The target is subunit IIA of a PTS lactose/cellobiose transporter from Collinsella, part of a bacterial sugar uptake system. Its site is a mostly helical surface where hydrophobic side chains alternate with charged ones.

Target sequence: MSEIKQEAIDQFEMTCFSIVAQVGSARSCYLEAITCAENGDFEAARKLIDEGNVVFNAGHDAHMKLLQQEASGEELPFRIILLHAEDQLMSAEGFRILAERFITVYQRMGAST

The starting design, a 63-residue minibinder with two helices: SNGLTEKEMLKAIRADPRNDMAIFKAALKFMEDDDEDAIELRGVLDRQSDLLDKVQKQIDKRQ

Modelled complex:
Amino acid sequence: MSEIKQEAIDQFEMTCFSIVAQVGSARSCYLEAITCAENGDFEAARKLIDEGNVVFNAGHDAHMKLLQQEASGEELPFRIILLHAEDQLMSAEGFRILAERFITVYQRMGAST
Amino acid sequence: SNGLTEKEMLKAIRADPRNDMAIFKAALKFMEDDDEDAIELRGVLDRQSDLLDKVQKQIDKRQ
């Protein structure tokens, strides 16, 4: 009984850490894409956006599954790491929006020359 | 906005990427209100604000 409950707690924490790692990697990809776009390497910038989207979607999907499981459980110790994972998801999403916009801006600047 | 303005935003991102809400707010100053990117980014900020409210409510319950 307590061993099954401890295994469920351990799995929840591992999933939260995985979400943080995946969306952190996505965020790094998006920031790197901005640098590539500034340097005029738009192919590399687009590739980094695409790579970031793959890991972001994996983290987002894992988060949605966690929320479905969390609705049936009432363990309070999970909430801090879950809130951190949610914060990281939102941060990565914002930087994706900015990265895509910077690619567009730098492409226009290059085209006007 | 112009290219010099966006260069200043890029400097802010590089200086403190952990201050993401401030960066997103600064970016919005250089976008039109009806811009699709601006609408999405305001959505991100709204959800971040809701999360901070949730955290504050948890703190208040413990007092």

Every structure and outcome here is a computed prediction, untested in the lab. Each step changes the binder and is compared with the parent sequence, meaning the best design so far.

What happens on changing arginine 14 to lysine? In the binder's first helix, Arg14 forms a salt bridge with target Glu38.

Prediction: Binding is essentially unchanged, and the parent sequence stays. Lysine keeps the charge but finds no lasting partner, suggesting that the bridge contributes little.

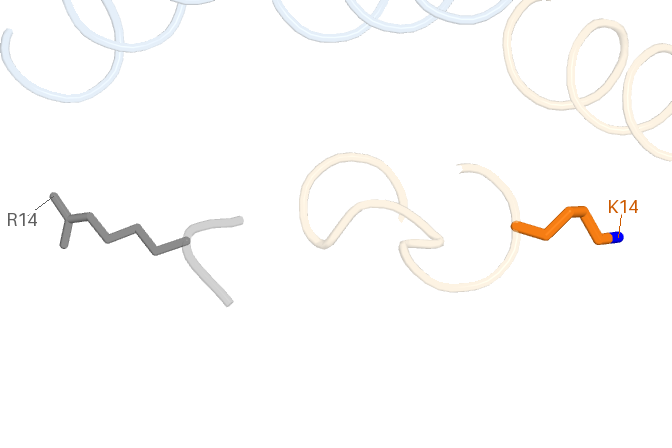
Arginine 14 to lysine, with the old side chain gray and the new one orange; target residues, blue in close-ups, are too distant to appear. Throughout, dashed lines are the polar contacts of just the one model drawn; the text goes by what most predictions agree on, which may be fewer bonds.

What about arginine 18 to tyrosine with leucine 41 to phenylalanine? Arg18 grazes target Arg27, while Leu41, in the binder's second helix, rests on target Gly94.

Prediction: The pair is inferior by the score and is dropped. The binder has no reliable placement, so neither change can be singled out.

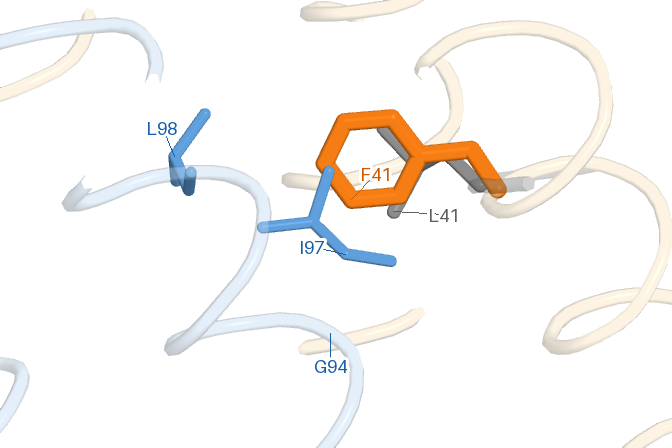
Leucine 41 to phenylalanine, with target Gly94, Ile97 and Leu98.

How does methionine 31 to glutamate fare? Met31 sits in the binder's connecting loop, against target Arg101.

Prediction: Computed affinity falls, so methionine stays. Glutamate adds a salt bridge to that arginine and binder Arg62 reaches target Phe78, but binder Leu41 leaves target Gly94. With binder Asp35 and Asp37 already pairing with the arginine, another acid may be surplus.

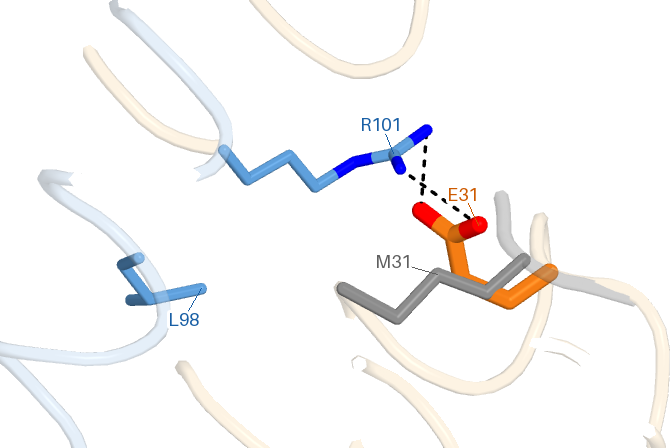
Methionine 31 to glutamate, with target Leu98 and Arg101.

What comes of isoleucine 23 to leucine plus valine 44 to histidine? Ile23 touches target Phe95, and Val44 nestles against target Met90, Glu93 and Gly94.

Prediction: Modelled affinity falls sharply, and both changes are discarded. No dependable pose emerges. Histidine may be too bulky for valine's place, though its effect is not isolated.

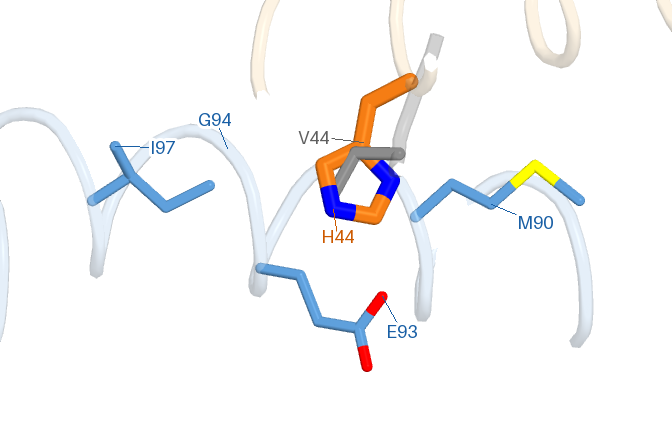
Valine 44 to histidine, with target Met90, Glu93, Gly94 and Ile97.

What does aspartate 35 to tyrosine do? This loop aspartate forms a salt bridge with target Arg101.

Prediction: The variant is far inferior by the score, so aspartate remains. The binder can no longer be placed with confidence. A neutral ring cannot replace the charge pairing, which probably helps anchor the loop.

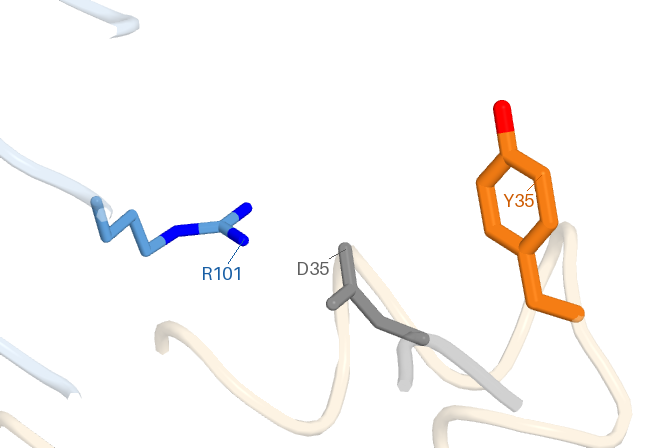
Aspartate 35 to tyrosine, overlaid on the parent's pose beside target Arg101.

How about aspartate 20 to phenylalanine? Binder Asp20 hydrogen bonds to target Ser91 and touches target Phe95, but lies near the like charge of target Asp87.

Prediction: The change is expected to impair binding and is not kept. The ring contacts target Asp87, Met90, Ser91 and Phe95, and binder Gln48 gains a hydrogen bond to target Asp87. Binder Val44 loses target Gly94, however, so accommodating the ring may disturb the fit.

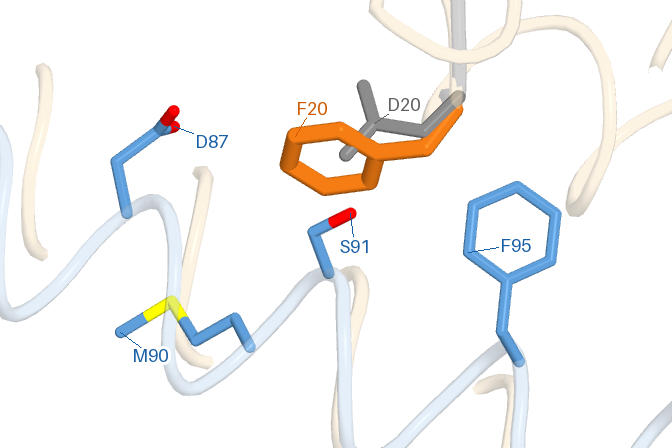
Aspartate 20 to phenylalanine, with target Asp87, Met90, Ser91 and Phe95.

What follows from leucine 41 to serine and lysine 54 to methionine? These second-helix residues lie against target Gly94 and Leu83, respectively.

Prediction: Computed affinity falls steeply, and the parent sequence stands. The pose is uncertain. Small, polar serine may remove useful hydrophobic packing, but the methionine could also matter.

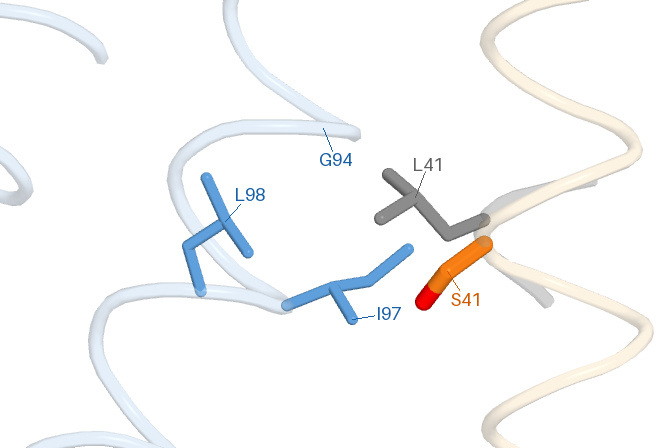
Leucine 41 to serine, overlaid on the parent's pose with target Gly94, Ile97 and Leu98.

What if phenylalanine 24 to methionine accompanies leucine 51 to tyrosine? Phe24 covers target Ser91, Gly94, Phe95 and Leu98, while Leu51 meets target Glu86, Asp87 and Met90.

Prediction: This step is inferior by the score and is set aside. Methionine misses target Leu98, which binder Ala27 now touches, and tyrosine contacts target Leu83 and Met90. Either replacement may fit less snugly.

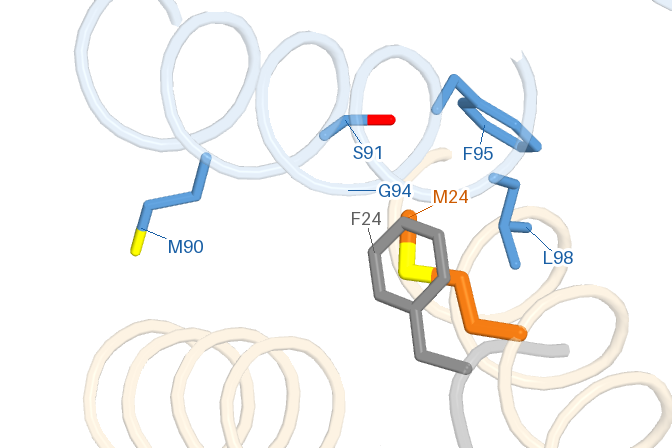
Phenylalanine 24 to methionine, with target Met90, Ser91, Gly94, Phe95 and Leu98.

And aspartate 20 to asparagine with phenylalanine 24 to leucine? Both original residues contact target Ser91 and Phe95 from the first helix.

Prediction: Together they are expected to impair binding greatly, and neither is kept. There is no trustworthy pose to interpret, although losing the broad aromatic surface is a plausible cost.

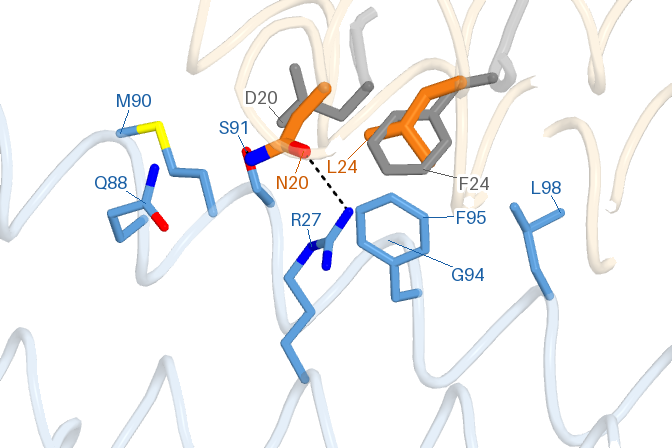
Aspartate 20 to asparagine and phenylalanine 24 to leucine, with target residues including Ser91, Gly94, Phe95 and Leu98.

What is the effect of lysine 7 to leucine? Lys7, early in the first helix, has no consistent contact with the target.

Prediction: Modelled affinity rises, and Leu7 joins the parent sequence. Leucine makes no steady contact either. Binder Pro17 gains target Asp87, binder Asp20 loses target Phe95, and binder Leu41 and Val44 lose target Gly94. These contacts do not explain the gain, which may come indirectly from how the helix settles.

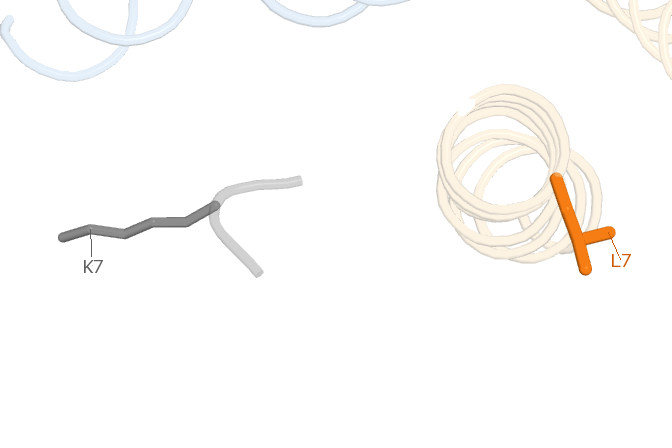
Lysine 7 to leucine, with no target residue near enough to draw.

How do leucine 10 to isoleucine and aspartate 20 to histidine fare? Leu10, initially against target Glu38, touches target Ile80 in the current parent. Asp20 still hydrogen bonds to target Ser91.

Prediction: The pair is far inferior by the score and is dropped. Histidine hydrogen bonds to target Asp87, but the pose shifts: the first helix leaves target Ile80 and His84, and isoleucine meets target Ile34 and Phe102. That displacement may be the cost, and either change could cause it.

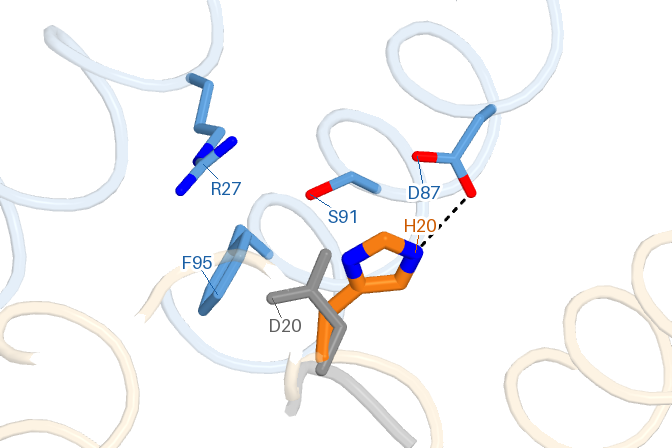
Aspartate 20 to histidine, with target Arg27, Asp87, Ser91 and Phe95.

What about aspartate 16 to serine? This first-helix aspartate sits near target Asp87, another negative charge.

Prediction: The change is expected to improve binding and is carried forward. Serine hydrogen bonds to target Asp87, likely turning a repulsion into an attraction with its small, neutral hydroxyl.

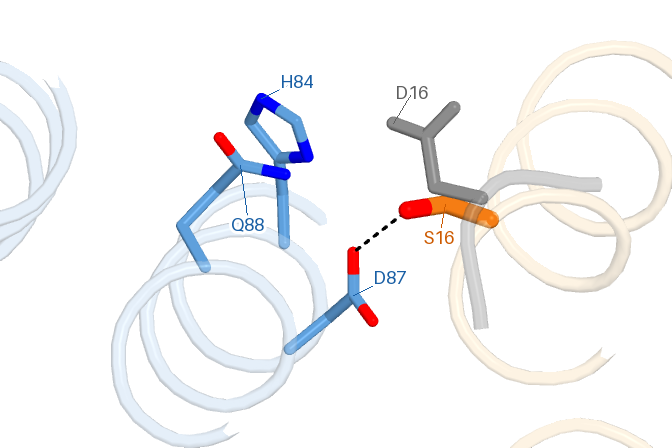
Aspartate 16 to serine, with target His84, Asp87 and Gln88.

What does leucine 51 to lysine bring? Leu51 now lies against target Leu83, Glu86, Asp87 and Met90.

Prediction: Computed affinity falls a long way, so leucine stays. Lysine bridges to target Glu86 and keeps target Met90, but binder Lys54 loses its own bridge to that glutamate. The change apparently sacrifices hydrophobic packing merely to relocate a charge pair.

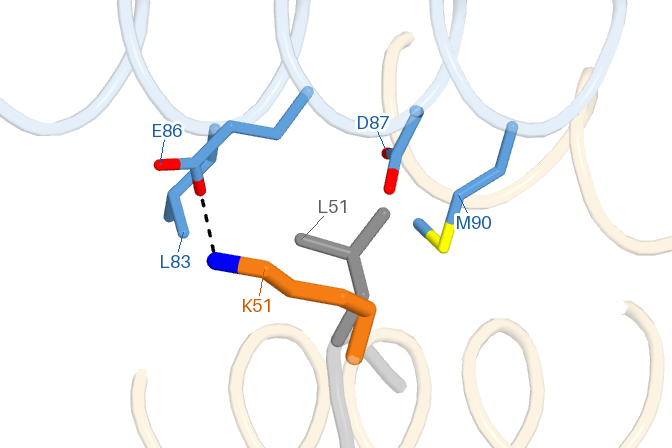
Leucine 51 to lysine, with target Leu83, Glu86, Asp87 and Met90.

How does valine 44 to methionine compare? In this parent, Val44 rests on target Met90.

Prediction: Methionine is inferior by the score, and valine remains. The longer chain also reaches target Glu93 and Gly94, and binder Ser16 bonds to target Gln88, but binder Lys54 loses its salt bridge. As with histidine here, extra bulk may be unwelcome.

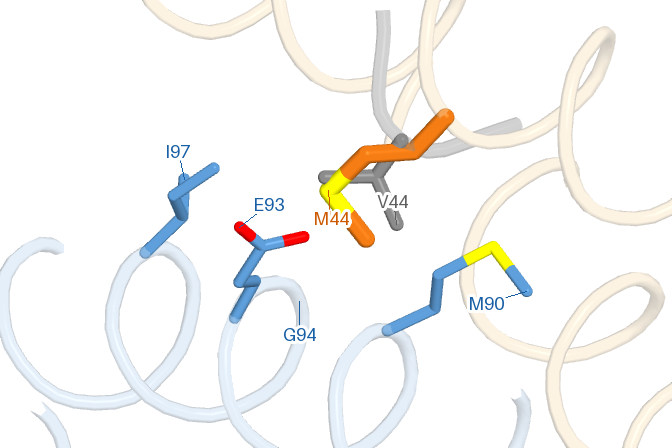
Valine 44 to methionine, with target Met90, Glu93, Gly94 and Ile97.

What happens with methionine 9 to glutamine and proline 17 to valine? Met9 contacts target Ile80, and Pro17 contacts target Asp87.

Prediction: The pair is superior by the score, and both enter the parent sequence. Glutamine only brushes target Ile80, valine keeps proline's contact, and binder Ile13 gains target Leu83 and Asp87. Removing proline's backbone constraint may let the helix settle closer, though neither change is tested alone.

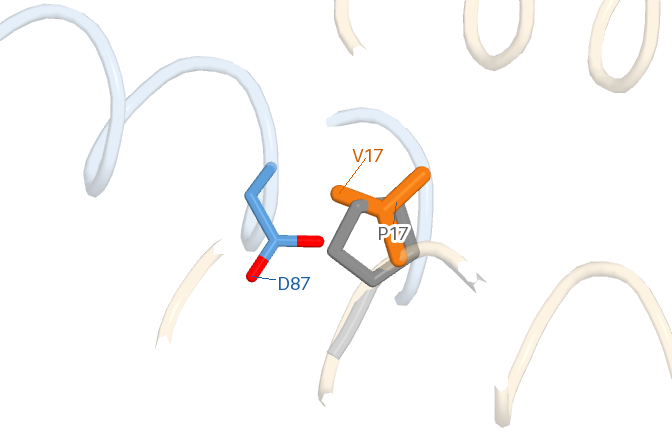
Proline 17 to valine, with target Asp87.

What of aspartate 20 to threonine with alanine 27 to threonine? Asp20 bonds to target Ser91 near target Asp87, and Ala27 touches target Leu98.

Prediction: Modelled affinity holds about level, and neither is adopted. Binder Thr20 skims target Ser91 and Phe95, while binder Thr27 keeps alanine's contact. Relief of charge repulsion may offset the lost hydrogen bond.

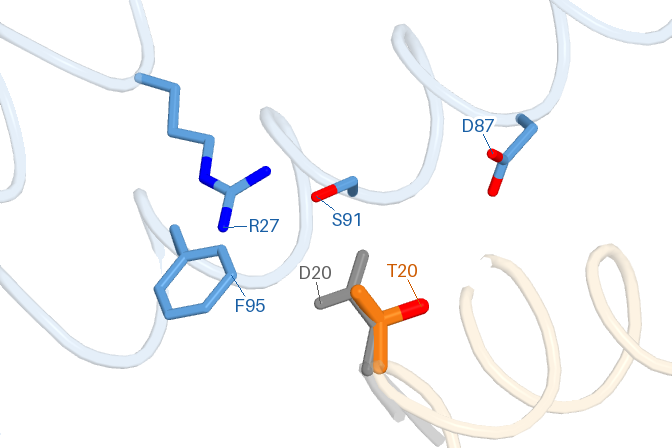
Aspartate 20 to threonine, with target Arg27, Asp87, Ser91 and Phe95.

What results from aspartate 53 to alanine? This second-helix residue has no regular partner on the target.

Prediction: The variant is comparable by the score, leaving the parent sequence in place. Alanine has no partner either, consistent with a position outside the interface.

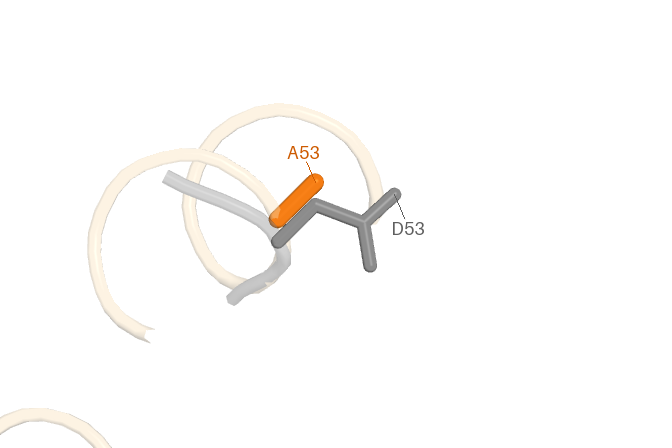
Aspartate 53 to alanine, with no target residue close enough to show.

How about valine 17 to histidine? Val17 leans on target Asp87.

Prediction: Expected binding is much the same, so valine stays. Histidine adds a hydrogen bond to that aspartate while binder Leu51 loses target Leu83, possibly an even trade.

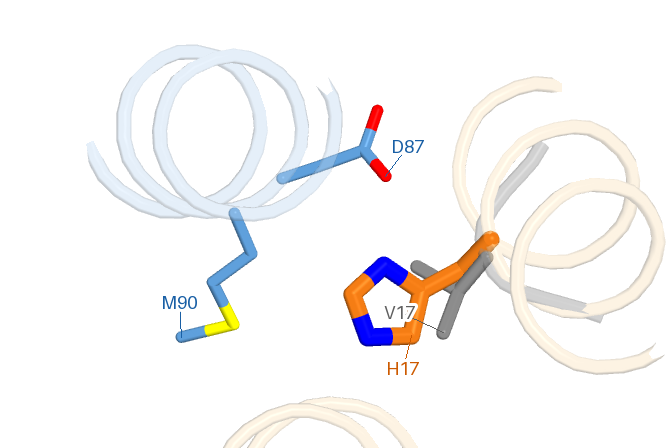
Valine 17 to histidine, with target Asp87 and Met90.

What does glutamate 6 to glutamine do? Near the start of the first helix, Glu6 lies against target Ile80.

Prediction: Computed affinity is about unchanged, and glutamate is retained. Glutamine makes the same contact, suggesting that shape matters more here than charge.

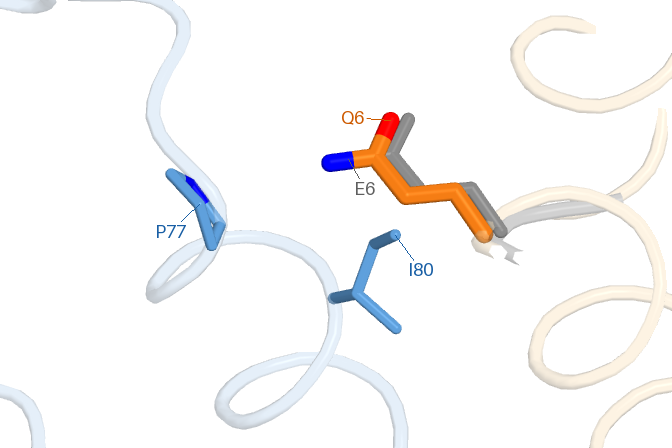
Glutamate 6 to glutamine, with target Pro77 and Ile80.

The best design overall carries lysine 7 to leucine, methionine 9 to glutamine, aspartate 16 to serine and proline 17 to valine. It is far superior to the start by the score, and its interface is predicted with confidence.

Final sequence: SNGLTELEQLKAIRASVRNDMAIFKAALKFMEDDDEDAIELRGVLDRQSDLLDKVQKQIDKRQ

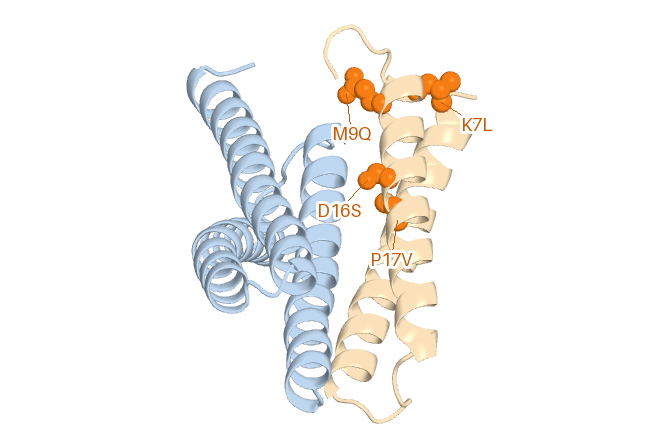
The whole final complex, with the target pale blue, the binder pale orange and side chains that differ from the start as orange spheres.

The predictions favor a binder with a closely fitted hydrophobic face. Binder Ile23 and Phe24 cover the region around target Phe95, Leu41 meets target Ile97, compact Val44 rests on target Met90, and Leu51 spans target Leu83 and Met90. Complementary charges border this face: binder Asp35 and Asp37 pair with target Arg101, binder Arg47 with target Glu93, and binder Lys54 with target Glu86.

Around target Asp87, they favor a neutral hydrogen bond donor at binder position 16 and packing from binder Ile13, with valine or histidine at 17. Leucine at binder position 7 seems to help indirectly. They disfavor removing the binder's acid at 35, adding one at 31, placing lysine at 51, or using bulky side chains at 20 and 44, even where the change creates a new contact.